The binder covers a largely hydrophobic surface of the target, a Planctomycetaceae protein of the polyketide cyclase / dehydrase and lipid transport family. Helical methionines and aromatic residues form most of this surface, with neighbouring loops and strands along its edge.

Target sequence: MSAVTESVWIDAPQEEVFRKGSDLPHCEEWIEEIIRIELLTEGPVGTGTRWRETRMMFGKQSTEEMSITRFEPPQMYQAEAYNCGSQYITQIHFAAENGGTKVTSNFNCVPQTFFAKIMVCLTGWMMKGMLRKMLLKDMTDLKSAVEADAAS

Starting binder, a 72-residue minibinder: SPLPGLSPEERKITLRIAKIQYTAGRILLEDVKELLRRIEGSGDEKAVATVKEMIDTDEFFIDFHKYLLENN

The structures and binding effects here, however plausible, are computed predictions and have not been measured.

The binder's first helix lies against target L122, W125 and M126, while its second runs from target Y82 and C84, past F115, to the loop carrying F58. Every change is in the binder, and each variant is compared with the working design, the best so far.

## Positions 53 and 67

What is your best estimate: do E53→M and Y67→H strengthen, weaken or preserve binding? They weaken it greatly, by this estimate.

Binder M53 lies against target C84 and G85 but cannot make the glutamate's hydrogen bonds to Y82 and the G85 backbone. The smaller H67 keeps target F58 and trades G59 for M130. Either change could be responsible, and neither is kept.

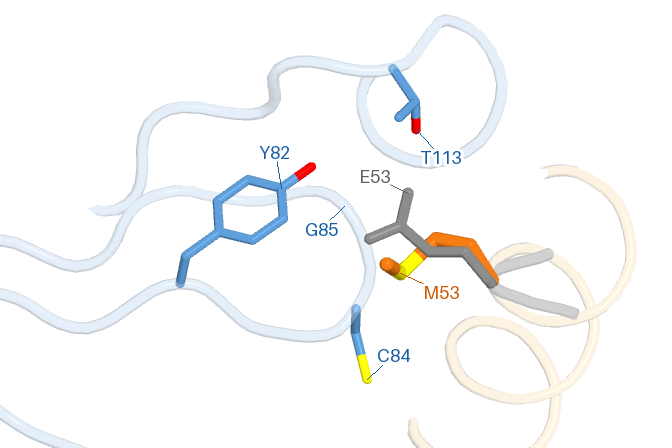
E53→M beside target Y82, C84 and G85, with the old side chain gray, the new one orange and target residues blue. The close-ups each come from a single predicted structure, whose polar contacts are dashed; the text counts only contacts that most of the models share.

## Positions 2, 63 and 64

Would you say P2→E, D63→S and F64→L hurt or help binding? They are predicted to hurt.

In the binder's opening loop, E2 gains a salt bridge to target K133. On the second helix, S63 gives up the salt bridge to target K60, and L64 loses the phenylalanine's contact with target M126. Leucine may cover this methionine-rich patch less fully than a ring. The starting design stays.

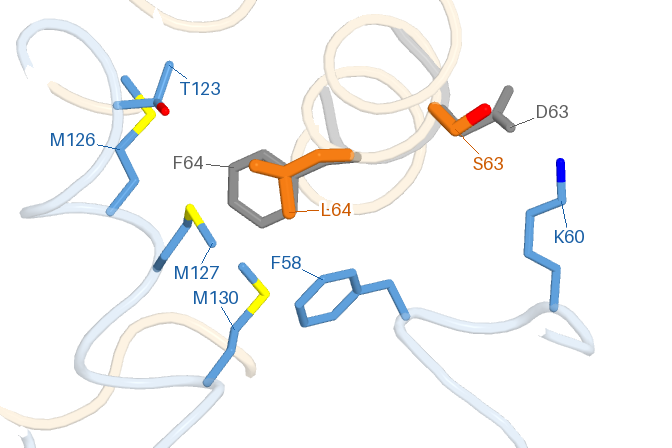
F64→L and D63→S near target F58, K60, M126, M127 and M130.

## Positions 54 and 58

Do M54→I and D58→W improve complementarity with the target? No, modelled binding worsens sharply.

Both second-helix positions still touch target F115, but binder L28 no longer does. A bulky tryptophan or a branched isoleucine may disturb the fit around that ring, so both are dropped.

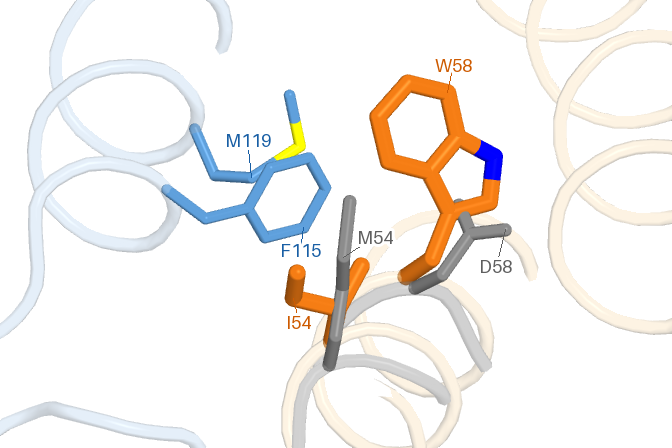
D58→W and M54→I beside target F115 and M119.

## Positions 2, 58 and 61

Consider P2→M, D58→L and F61→D. Do they raise, lower or preserve binding? They raise it, in the prediction.

Binder M2 rests on target M130, which proline only grazed. L58 replaces a charge against target F115 with a hydrocarbon side chain, plausibly a better partner. D61 keeps target M119 and T123 and adds a hydrogen bond to the threonine. Their shares cannot be separated, and all three enter the working design.

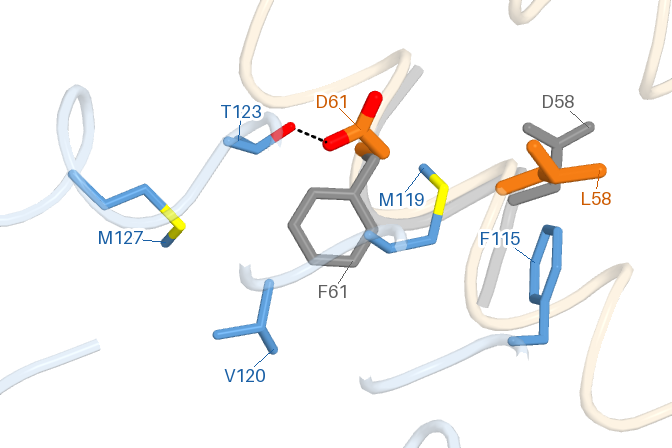
F61→D and D58→L near target F115, M119 and T123.

## Positions 2, 18 and 28

If M2→E, A18→M and L28→I were made, would the binder lose grip? Yes, its predicted grip would loosen considerably.

Binder E2 trades packing on target M130 for a salt bridge to K133. M18 touches target M126, as alanine did, and position 28 makes no lasting contact either way. Binder P4 and I17 lose their contacts, suggesting that the loop and first helix shift. None is kept.

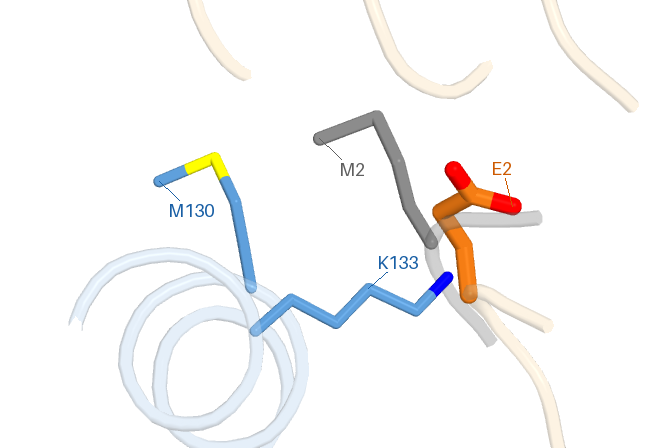
M2→E beside target M130 and K133.

## Positions 58, 60 and 67

By your estimate, do L58→I, F60→L and Y67→H strengthen, weaken or preserve binding? They weaken it severely, by this prediction.

In the working design, binder L58 meets target F115, while binder F60 and Y67 both lie against target F58. The variant cannot be placed reliably, so its contacts are unknown. Shrinking both rings may remove too much packing, and the working design stands.

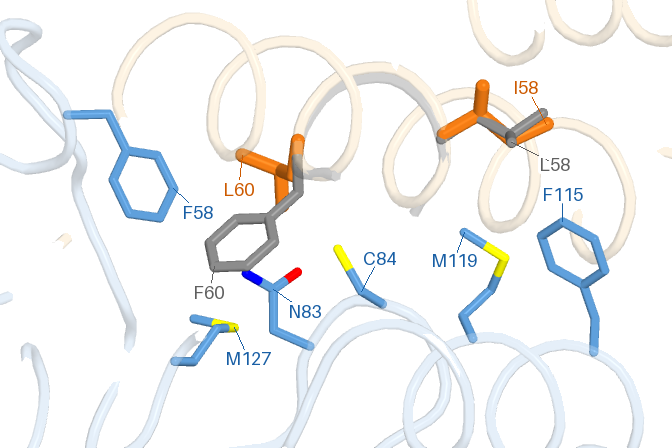
F60→L and L58→I near target F58, F115 and M127, with the variant laid onto the earlier design's pose.

## Positions 14, 63 and 64

Do T14→V, D63→T and F64→S hurt or help? They hurt badly, according to the calculation.

Binder T14 normally touches target W125, D63 pairs with target K60, and F64 nestles among target F58, T123, M126, M127 and M130. Again no trustworthy bound arrangement emerges. Replacing that well-surrounded ring with a small polar serine is the likeliest cause, though it is not isolated. All three are dropped.

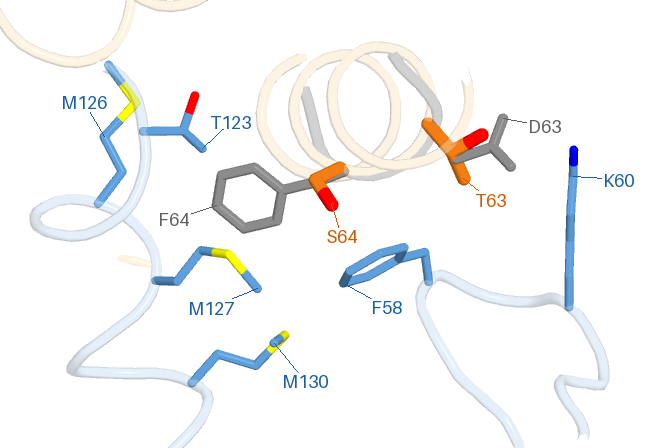
F64→S and D63→T near target F58, K60, M127 and M130, overlaid on the earlier design's pose.

## Positions 61 and 65

Do D61→Y and H65→Y make the interface more complementary? Yes, predicted binding improves.

These residues sit a turn apart on the second helix. Y61 keeps target M119 and T123 but gives up the hydrogen bond. Y65 now bonds to T123 and reaches M126, where histidine only touched T123. Tyrosine offers both a ring and a hydroxyl, which probably suits a threonine set among methionines. Both are carried forward.

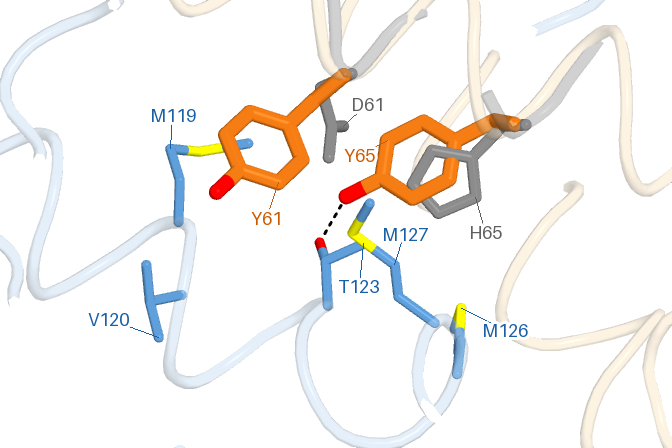
D61→Y and H65→Y beside target M119, T123 and M126.

## Positions 18, 60 and 61

Take A18→I, F60→H and Y61→H. Is binding raised, lowered or preserved? It is expected to fall steeply.

Before the changes, binder A18 touches target M126, binder F60 meets target F58, C84 and M127, and Y61 covers target M119 and T123. The variant's placement is too uncertain to give contacts. Histidine may be too polar for these surroundings, or isoleucine too large at 18. None is retained.

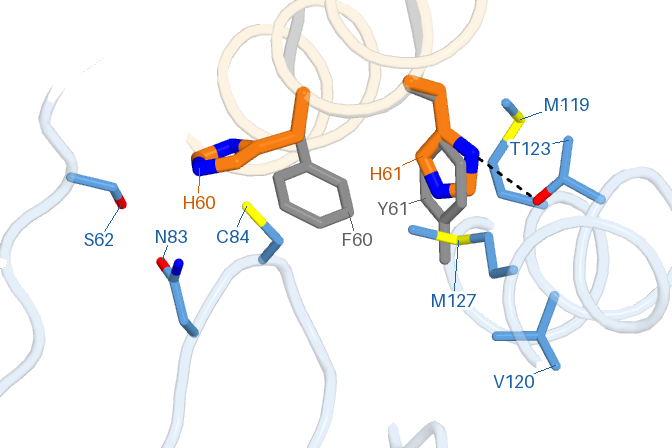
F60→H and Y61→H near target C84, M119, T123 and M127.

## Positions 58, 64 and 65

With L58→S, F64→Y and Y65→L, would the binder lose its hold? Yes, its modelled hold would be much looser.

Binder S58 scarcely reaches target F115, and L65 loses both target M126 and the hydrogen bond to T123. Y64 keeps the phenylalanine's partners and adds a bond to the target M126 backbone. The losses may outweigh that bond, or burying the hydroxyl may itself be costly. The working design is unchanged.

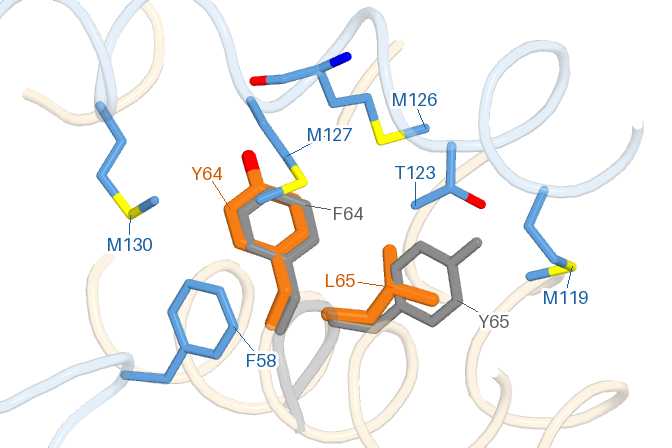
F64→Y and Y65→L near target F58, T123, M126 and M130.

## Positions 10, 21 and 31

What would you estimate for E10→A, Q21→Y and D31→K: stronger, weaker or unchanged binding? Stronger, by this estimate.

All three lie on the first helix. Y21 settles against target L122 and M126, which glutamine only brushed. Positions 10 and 31 make no persistent target contact before or after, so the ring's hydrophobic packing is the likeliest explanation, although indirect effects remain possible. All three join the working design.

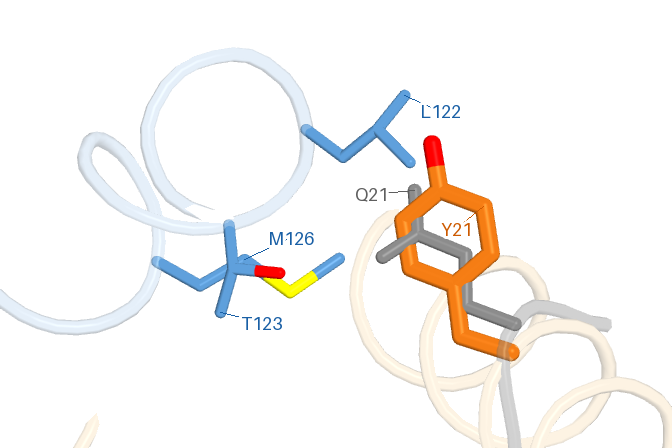
Q21→Y beside target L122, T123 and M126.

## Positions 21 and 58

Would Y21→K and L58→S hurt or help binding? They are predicted to hurt a great deal.

Binder K21 hydrogen-bonds to the target L122 backbone but loses the ring's packing. S58 again falls short of target F115, and binder I17 leaves target W125. One polar bond seems poor compensation for the lost hydrophobic contact, and neither change stays.

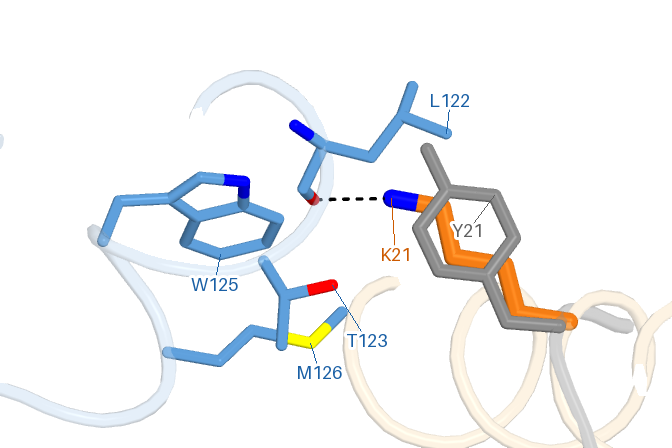
Y21→K near target L122, W125 and M126.

## Positions 1 and 17

Do S1→K and I17→P improve the fit to the target? No, computed binding worsens.

Binder K1 loses the backbone hydrogen bond to target K133, and P17 keeps target W125 but loses M126. Binder P4 and T14 also lose their contacts. Proline may distort the first helix, and lysine may be repelled by K133. Both are set aside.

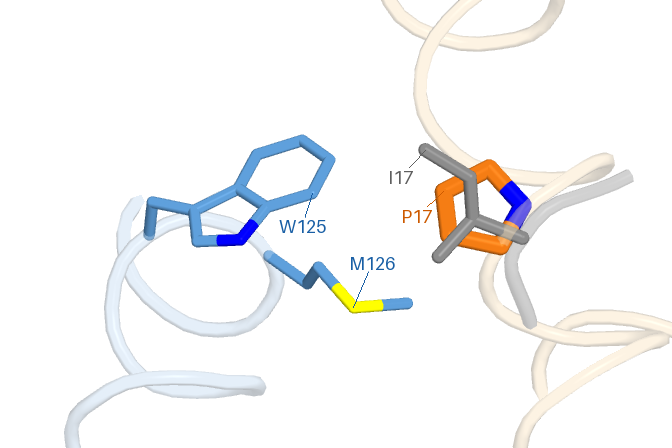
I17→P beside target W125 and M126.

## Positions 2, 63 and 65

Consider M2→D, D63→S and Y65→L. Does binding rise, fall or hold? It falls, in the prediction.

Binder D2 keeps target M130 and gains a salt bridge to K133, while S63 loses the one to target K60. L65 gives up target T123 and only skims M126, and binder F64 also loses T123. Thinner coverage of that threonine may explain the decline. None is kept.

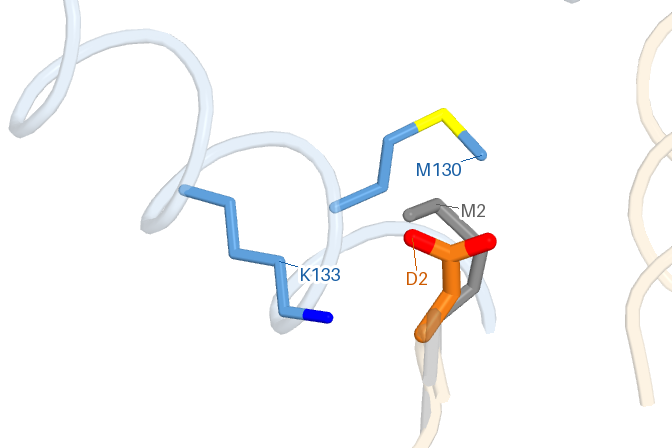
M2→D beside target M130 and K133.

## Positions 53 and 56

If E53→L and D56→E were made, would the grip loosen? No, the predicted grip stays about the same.

Binder L53 lies against target C84 and G85 without the glutamate's hydrogen bonds, and position 56 remains marginal to C84. Those bonds therefore seem replaceable by packing, which casts some suspicion on Y67→H in the earlier variant with E53→M. With no gain, the working design stays.

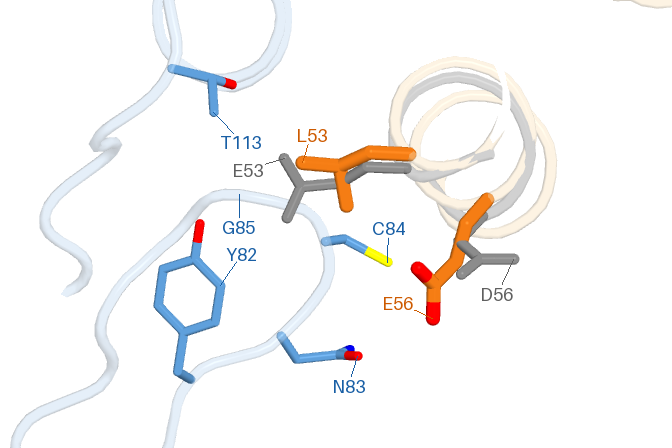
E53→L and D56→E near target Y82, C84 and G85.

## Positions 1, 53 and 65

What is your estimate for S1→P, E53→D and Y65→N: do they strengthen, weaken or preserve binding? They weaken it greatly, by this estimate.

Binder P1 retains the backbone bond to target K133. The shorter D53 loses its hydrogen bonds and its packing on target C84, while N65 hardly reaches target T123 or M126. Both replacements may simply be too short, and all three changes are dropped.

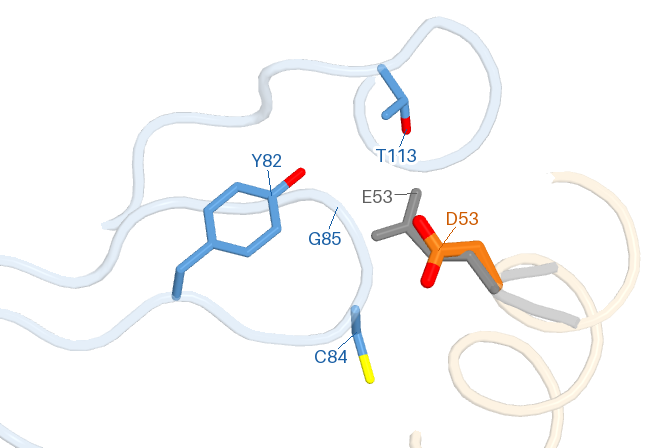
E53→D beside target Y82, C84 and G85.

## Positions 53 and 58

Would you say E53→R and L58→F hurt or help? They hurt, as modelled.

Binder R53 finds no stable target partner. The new phenylalanine touches target F115, but binder L28 and M54 lose that residue, and T57 loses its bond to the target C84 backbone. As with tryptophan, a ring at 58 may crowd its neighbours. Neither change is retained.

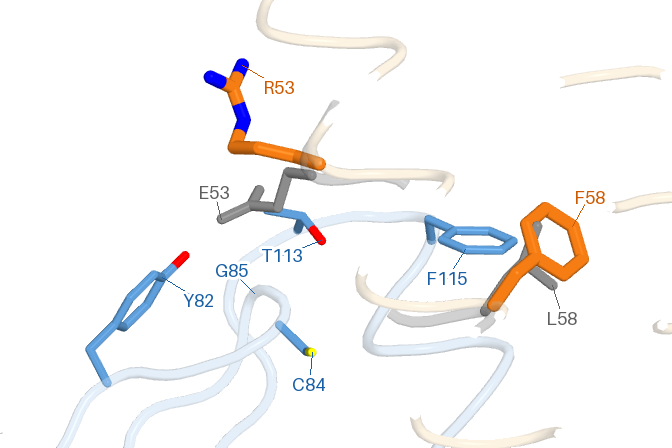
E53→R and L58→F near target Y82, C84 and F115.

## Positions 57, 61 and 63

Do T57→I, Y61→N and D63→S improve complementarity? No, predicted binding is about unchanged.

Binder I57 loses the backbone bond to target C84 but extends its packing to A116 and M119. N61 keeps target M119 and hydrogen-bonds to T123, while S63 loses the salt bridge to target K60. Gains and losses may cancel, but that bridge appears dispensable here. The working design stands.

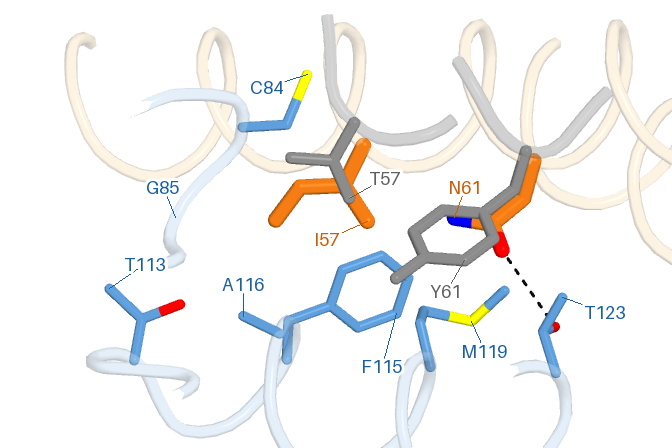
T57→I and Y61→N near target C84, F115, A116, M119 and T123.

## What the target asks of a binder

The best design overall carries P2→M, E10→A, Q21→Y, D31→K, D58→L, F61→Y and H65→Y. It is predicted to bind far better than the start, with a confidently modelled interface.

Final sequence: SMLPGLSPEARKITLRIAKIYYTAGRILLEKVKELLRRIEGSGDEKAVATVKEMIDTLEFYIDFYKYLLENN

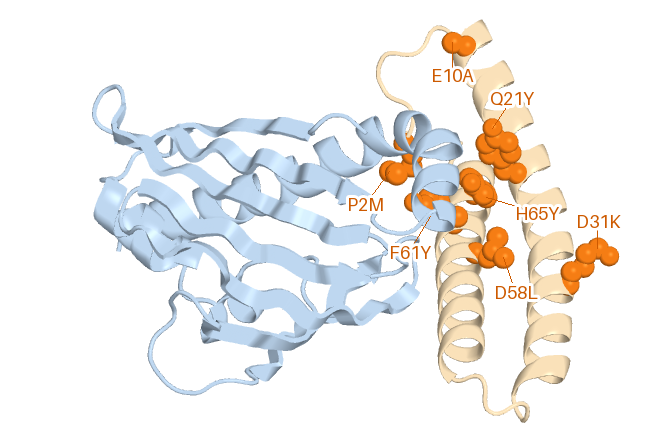
The final complex, with the target pale blue, the binder pale orange and side chains that differ from the start as orange spheres.

The predictions favor well-fitted hydrophobic packing, though changes came in groups and individual preferences remain inferences. On the binder's second helix, they favor phenylalanine at 60 and 64 and tyrosine at 67, around target F58 and the nearby methionines. They favor leucine at 58 against target F115, supported by binder L28 and M54, and tyrosine at 65 to cover target M126 and bond to T123. On the first helix, Y21 and I17 cover target L122, W125 and M126, while methionine at 2 in the loop meets target M130.

Other positions allow more choice. Tyrosine is favored at 61, but aspartate and asparagine, which bond to target T123, appear workable. Glutamate or leucine can serve at 53, threonine or isoleucine at 57, and the salt bridge from 63 seems optional.

The predictions argue against shrinking the rings at 21, 60, 64, 65 and 67, putting serine or a large aromatic at 58, and placing proline within the first helix. They also discourage an acidic residue at 2: its salt bridge to target K133 forms each time, yet every variant carrying it is predicted to bind less well.